# Side-chain changes in an antibody Fv against a tick papain-like protein

The target was a peptidase C1A papain C-terminal domain-containing protein from Ixodidae, possibly just one domain of it.

Target: MKFQDGQCKFKKEDIGATVTGYVRVRQYSEADLKKAVATVGPVSVAIDASRKSFQFYKEGVYDEKECSSTRLDHGVLAVGYGVRNETKYWLVKNSWGEGWGDKGYIYMSRDKNNQCGIATDATYPLV

Starting Fv: VH: DVQLQESGPSLVKPSQTLSLTCSVTGDSIRDYSLSWIRKFPGNRLEYMGYVLPLGGTNYNPSLKSRISITRDTSKNQYYLDLNSVTTEDTATYYCANLAYGYWGQGTLVTVSA VL: DIVLTQSPATLSVTPGNSVSLSCRASQSIRKNLHWYQQKSHESPRLLIKYADELESGIPSRFRGRGRGTRFRLSINSVETEDFGMYFCQQDRGYRFTFGGGTKLEIK

Co-folded model of the target and the binder:
Amino acid sequence: MKFQDGQCKFKKEDIGATVTGYVRVRQYSEADLKKAVATVGPVSVAIDASRKSFQFYKEGVYDEKECSSTRLDHGVLAVGYGVRNETKYWLVKNSWGEGWGDKGYIYMSRDKNNQCGIATDATYPLV
Amino acid sequence: DVQLQESGPSLVKPSQTLSLTCSVTGDSIRDYSLSWIRKFPGNRLEYMGYVLPLGGTNYNPSLKSRISITRDTSKNQYYLDLNSVTTEDTATYYCANLAYGYWGQGTLVTVSA
Amino acid sequence: DIVLTQSPATLSVTPGNSVSLSCRASQSIRKNLHWYQQKSHESPRLLIKYADELESGIPSRFRGRGRGTRFRLSINSVETEDFGMYFCQQDRGYRFTFGGGTKLEIK
């Protein structure tokens, strides 16, 4: 159990169609986001980061029930996923430096109804 | 200061396409979302659709396939196209970033023969 | 879509008195309810976000409360600048919706 918690998985899988140089993950689909992260690694996403709980995040799996899945205001990078203490998460790299959060990262709830819009507006570059 | 401003025709004939531009000054639109909202005579507001920071869209199903919202980040502009208009599309059209509370001044569009 | 029903449609008040406006959602939207003011010839102005969080720069006489399906906007001691339209808006679903509005007018 302990060695399975907090481990990030990096795998190759594909997703939907894009504009030149980008692939758009199926809107609202955390399952397709998981496939994309597993296949290509980092995926650009947008989230609702407006809650003070996000600004003051330090550790644990972020579970903000009052963020919006559509009122997105912040671009970040979904770089992994996993399970910690039976709670599914996305490993997200924020752009506010290594002093914020968990050394610049946040663990965000996964498969909790597209919380904060993590899967609403996801893209990755096509190589 | 961020400012949004709608522009386009004030009169459109039925069956034509209504095309509006939302110009943004004071910041880059690369990470912004933008909604189009219209206000009918009688003060009813209707959400039309949005484009998200990375280019995803969502449209009000009542507009079916008549609506398209696009953007050009190099021009710092968003665009609304509404096809096959009728007199029921007469309204004041707003562009807005609802996450930050920024709204354009609105532009009245009349659909009339 | 989630329907927001605002009541009353019109509310007449003498400046200095307090009022309360209602917004009811057709299904639970938890706290994903925002309040806007629109005065004549102006764009909507965000007053309250997430049911009860006062937006920066909005006077403290405005107060929101509620969760789930029932929400209220209170204005303590209405000032002459407060007259106009008030709309609620939800973003719990993937599509935003607005209430029909309440017109606040001088008695």

Numbering runs sequentially along each chain. Binder residues are marked VH or VL, and all others belong to the target. Every structure and effect described here was computed, not measured.

CDR-H2 lay against the target's Ser44, Val45, Ala46 and Asp121, reaching Arg24, Gln27 and Tyr28. VL and CDR-H3 met the stretch from Lys65 to Asp73, while CDR-L2 faced Asp48, Ser50 and Arg51. Each variant was built on the best design so far, called the reference.

## 1. VH Gly56Asn and VL Glu53Ile

VH Gly56 made a backbone hydrogen bond to Asp121, and VL Glu53 formed a salt bridge with Arg51. Predicted affinity fell sharply after these changes, and no reliable complex emerged. Asparagine may have crowded the glycine's space, and isoleucine cannot pair with arginine's charge, but the two effects could not be separated.

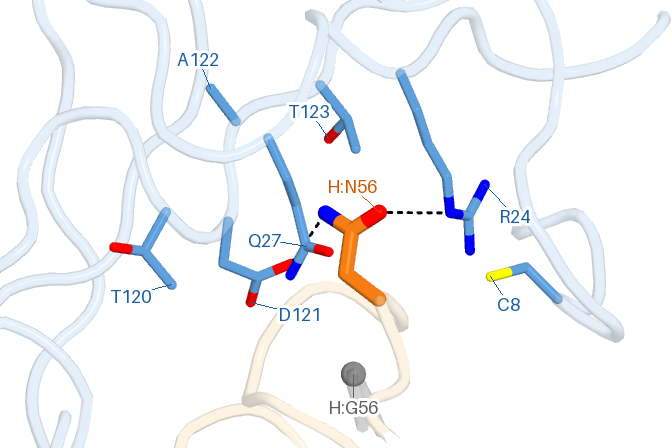
VH Gly56Asn near Arg24, Gln27 and Asp121, with the old side chain gray, the new one orange and target residues blue. In every panel, a dashed line is a polar contact in that particular model; the description keeps to bonds found in a majority of the models.

## 2. VL Asn32Leu

In CDR-L1, VL Asn32 only grazed Glu66, Cys67 and Ser68. With leucine there, modelled binding was better, and this became the reference. Leucine packed against Ser68, probably filling space that the polar amide had used poorly.

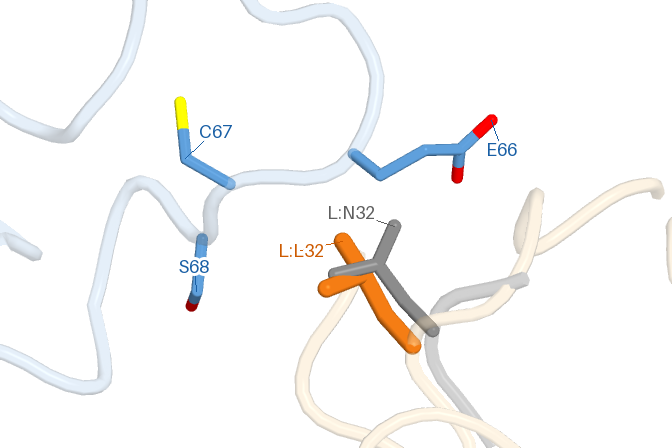
VL Asn32Leu beside Glu66, Cys67 and Ser68.

## 3. VL Leu32Ala and VL Glu53Tyr

VL Leu32 rested on Ser68, and VL Glu53 paired with Arg51. Together, these changes were expected to weaken binding greatly. Neither new residue held a contact, and hydrogen bonds from VH Tyr100 to the Asp73 backbone and VL Tyr50 to Ser50 disappeared. Alanine's short reach, the missing charge, or both could have been responsible.

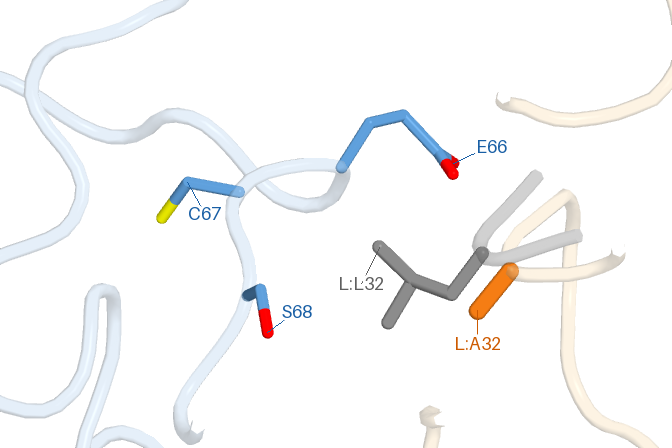
VL Leu32Ala beside Glu66, Cys67 and Ser68.

## 4. VH Leu54Val and VH Gly56Val

VH Leu54 packed against Ser44, Val45 and Asp121, with backbone hydrogen bonds to Arg24 and Asp121. VH Gly56 also bonded to Asp121. Computed affinity dropped steeply, leaving no trustworthy binding geometry. Valine branches close to the backbone and, at either position, may have disturbed a loop that bound largely through its main chain.

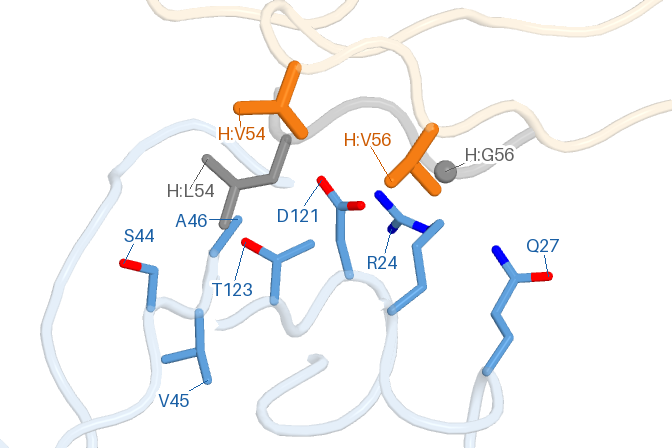
VH Leu54Val and VH Gly56Val laid onto the earlier pose, near Arg24, Ser44, Val45 and Asp121.

## 5. VH Arg30Thr

VH Arg30, in CDR-H1, had no lasting contact with the target. With threonine, predicted binding was comparable, and the reference stayed. Threonine made no contact either, which likely explains the indifference.

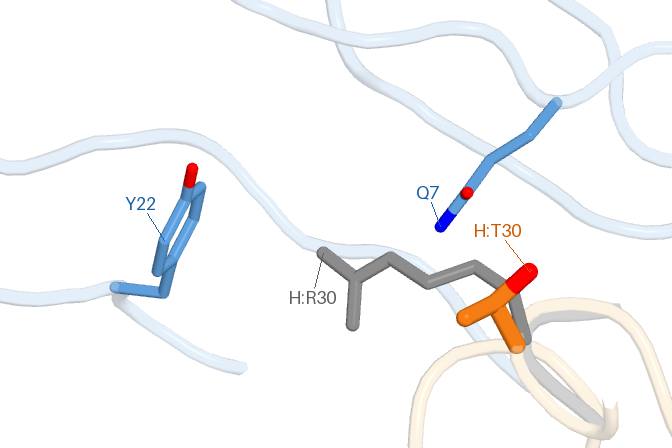
VH Arg30Thr, with the target's Gln7 and Tyr22.

## 6. VH Ala99Tyr

VH Ala99, in CDR-H3, brushed Arg71, Leu72 and Asp73. The change weakened the modelled interaction. Tyrosine packed against Ser50, Arg71 and Asp73 and hydrogen-bonded to Asp73, but neighbouring VH Tyr100 lost its bond to the Asp73 backbone. The large ring apparently gained its contacts at the expense of the existing fit.

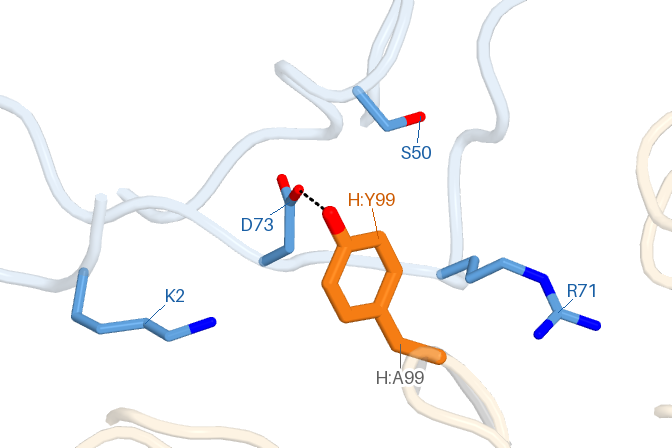
VH Ala99Tyr near Ser50, Arg71 and Asp73, with the old binder laid onto the new pose.

## 7. VH Thr57Val and VH Asn58Ser

VH Thr57 made a backbone hydrogen bond to Gln27, and VH Asn58 hydrogen-bonded to Tyr28. Predicted affinity was about maintained, and the changes were not kept. Both replacements only skimmed their former partners, suggesting that those bonds contributed little, as is common where water can substitute.

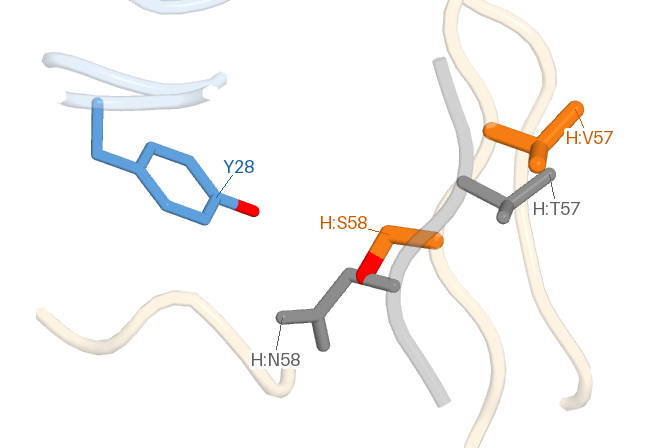
VH Thr57Val and VH Asn58Ser, with Tyr28.

## 8. VH Asp31Lys and VH Pro53Ile

VH Asp31 had no stable contact, while VH Pro53 sat against Ala46 and Leu72. Binding was predicted to be better with this pair, which entered the reference. Isoleucine packed against Ala46, Asp73 and His74 and made a backbone hydrogen bond to Asp121, plausibly using the amide hydrogen that proline lacks. Lysine stayed out of contact, but a longer-range charge effect was possible, so neither change could take sole credit.

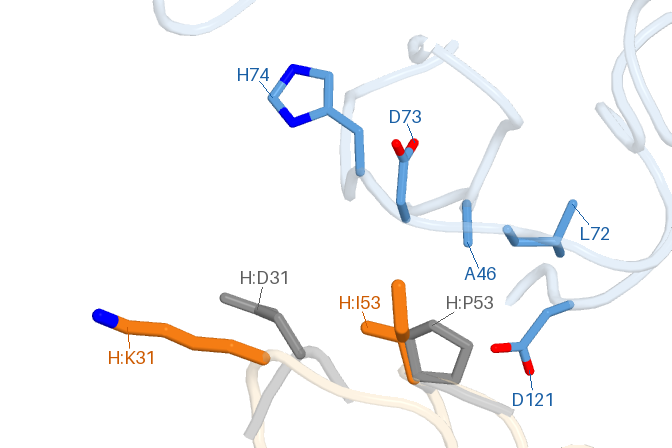
VH Pro53Ile and VH Asp31Lys, with Ala46, Leu72, Asp73, His74 and Asp121.

## 9. VH Arg30Thr and VL Tyr94Leu

VH Arg30 was still out of contact. In CDR-L3, VL Tyr94 lay against Tyr28 and Thr70 and hydrogen-bonded to Asn114. The pair was expected to weaken binding. Threonine again touched nothing, and leucine kept only the Tyr28 contact. Given variant 5, losing the tyrosine was the likelier cause.

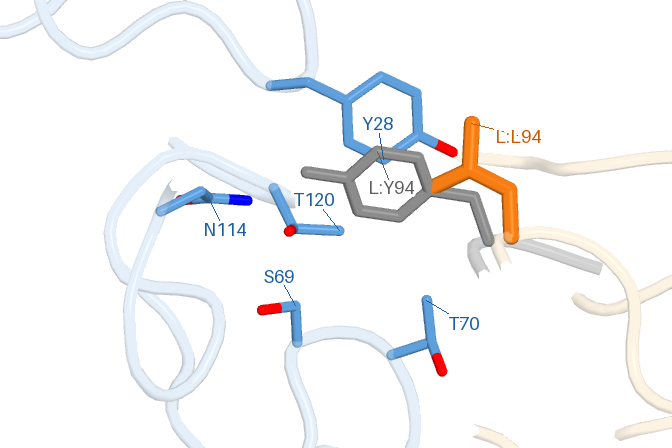
VL Tyr94Leu among Tyr28, Thr70 and Asn114.

## 10. VH Leu52Asp and VL Tyr50Phe

VH Leu52 packed against Asp121. VL Tyr50 hydrogen-bonded to Asp48 and Ser50 and leaned on Arg51 and Arg71. Modelled affinity decreased heavily, with no dependable placement of the Fv. Aspartate may have repelled Asp121, and phenylalanine lacks the hydrogen-bonding hydroxyl. Either could have done the damage.

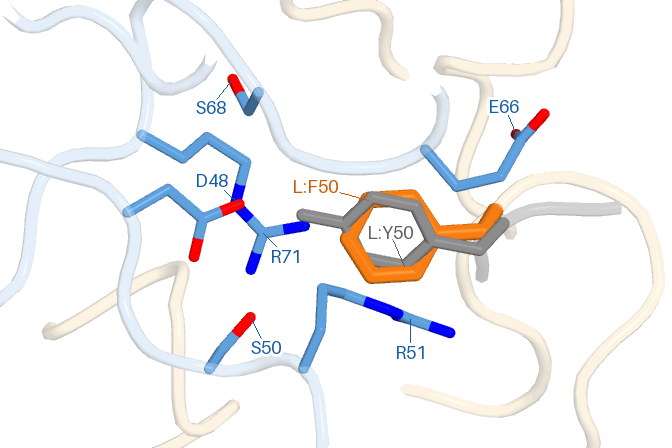
VL Tyr50Phe near Asp48, Ser50, Arg51 and Arg71.

## 11. VL Tyr94Leu

Here VL Tyr94, which touched Tyr28, Thr70 and Asn114, was changed alone. Predicted binding was poorer. Leucine again retained only Tyr28, and a new hydrogen bond from VL Tyr50 to Arg71 did not compensate. This isolated the cost, suggesting that the position benefited from the ring's reach and its polar tip.

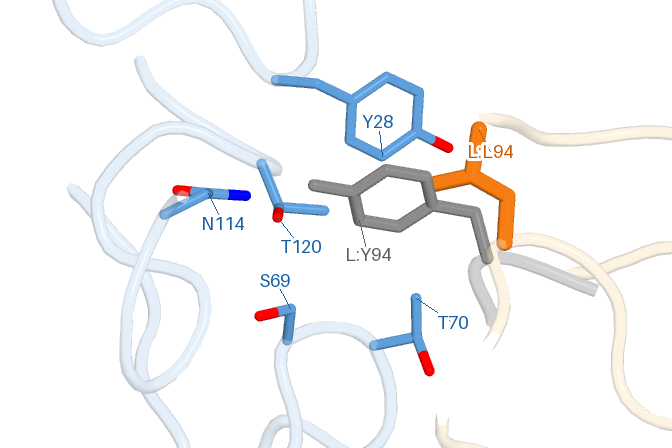
VL Tyr94Leu, with Tyr28, Ser69, Thr70 and Asn114.

## 12. VH Ser33Phe and VH Ile53Thr

VH Ser33 lightly met Leu72. VH Ile53 packed against Ala46, Asp73 and His74, its backbone bonding to Asp121. The computed interaction weakened with these changes. Phenylalanine reached Thr70, while threonine kept the backbone bond and added another to Asp121 but gave up isoleucine's packing partners. VH Leu52 gained Gln27 and Thr120, and VH Leu54 traded Arg24, Ser44 and Val45 for Tyr22. CDR-H2 seemed to have shifted from its seat, through either change or both.

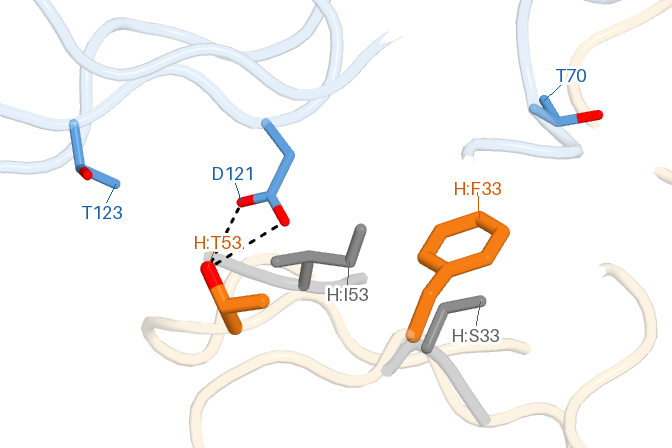
VH Ile53Thr and VH Ser33Phe near Thr70, Asp121 and Thr123, with the old binder laid onto the new pose.

## 13. VH Leu54Ile

VH Leu54 covered Ser44, Val45 and Asp121, with backbone bonds to Arg24 and Asp121. Swapping it for its isomer lowered predicted affinity. Isoleucine kept the packing and added Thr123, and VH Gly55 gained a backbone bond to Asp121, but the Arg24 bond was lost. Branching near the backbone probably altered the loop's fit, consistent with variant 4.

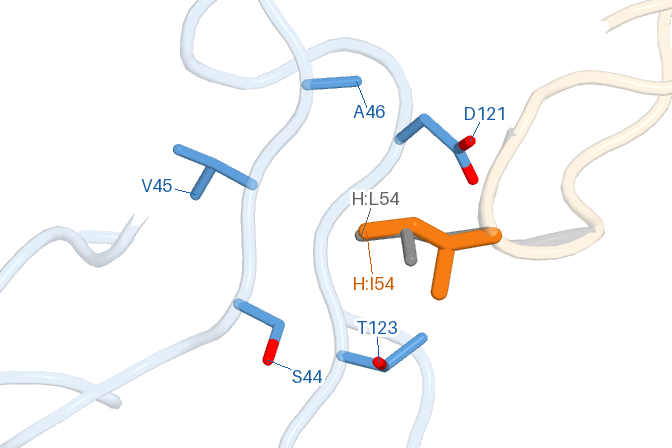
VH Leu54Ile against Ser44, Val45, Asp121 and Thr123.

## 14. VH Tyr50Lys and VL Tyr50Lys

VH Tyr50 hydrogen-bonded to Tyr28, while VL Tyr50 engaged Asp48, Ser50, Arg51 and Arg71. With both lysines, binding was expected to be poorer. VH Lys50 bonded to Thr70 instead. VL Lys50 bonded to Ser50 but placed a positive charge near both arginines. VL Tyr94 and VL Phe96 gained contacts, but VH Leu98 and VL His34 lost Arg71, and VL Lys31 lost Glu66. Repulsion was a plausible cause, although the VH change may have contributed.

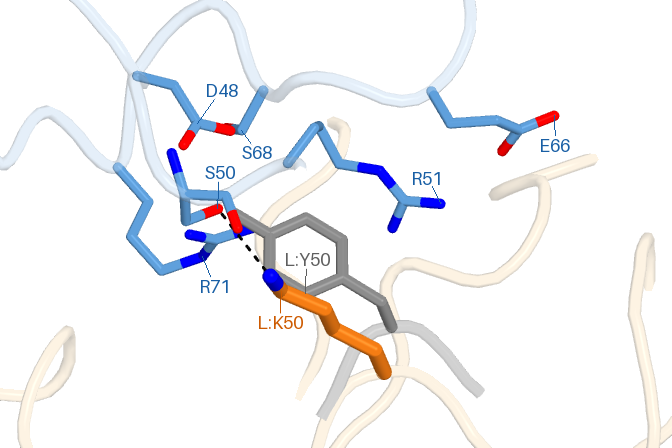
VL Tyr50Lys near Asp48, Ser50, Arg51 and Arg71.

## The best design

Variant 8 was the best overall, carrying VL Asn32Leu, VH Asp31Lys and VH Pro53Ile. It was predicted to bind far better than the starting Fv, with a confidently modelled interface.

Final Fv: VH: DVQLQESGPSLVKPSQTLSLTCSVTGDSIRKYSLSWIRKFPGNRLEYMGYVLILGGTNYNPSLKSRISITRDTSKNQYYLDLNSVTTEDTATYYCANLAYGYWGQGTLVTVSA VL: DIVLTQSPATLSVTPGNSVSLSCRASQSIRKLLHWYQQKSHESPRLLIKYADELESGIPSRFRGRGRGTRFRLSINSVETEDFGMYFCQQDRGYRFTFGGGTKLEIK

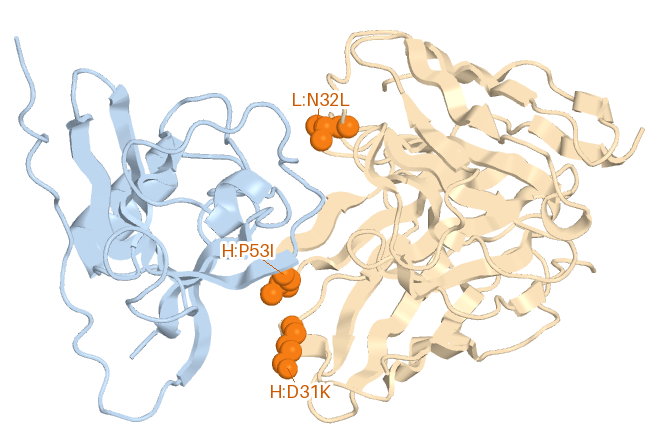
The final complex, with the target pale blue, the binder pale orange and side chains that differ from the start as orange spheres.

## What the predictions favored

Around Ser44, Val45, Ala46 and Asp121, the predictions favored a nonpolar CDR-H2 with its backbone available for hydrogen bonds: VH Leu52, VH Ile53, VH Leu54 and VH Gly56. Across the site, they favored VL Leu32 against Ser68 and VL Tyr94 spanning Tyr28, Thr70 and Asn114.

The basic patch at Arg51 and Arg71 was met by acidic VL Glu53 and VL Asp91 and by the ring of VL Tyr50, whose hydroxyl could serve Asp48 and Ser50. Of the positions named here, only VL 32, VL 94 and VH 54 were changed alone, so the other preferences were less certain. VH 30, 57 and 58 tolerated the replacements tried.

The predictions argued against isoleucine at VH 54, a large ring at VH 99 and leucine at VL 94. More tentatively, they disfavored side chains at VH 56, removal of the VL Glu53 charge, and like charges facing Asp121 or the arginines. New contacts tended not to pay when established backbone hydrogen bonds were lost.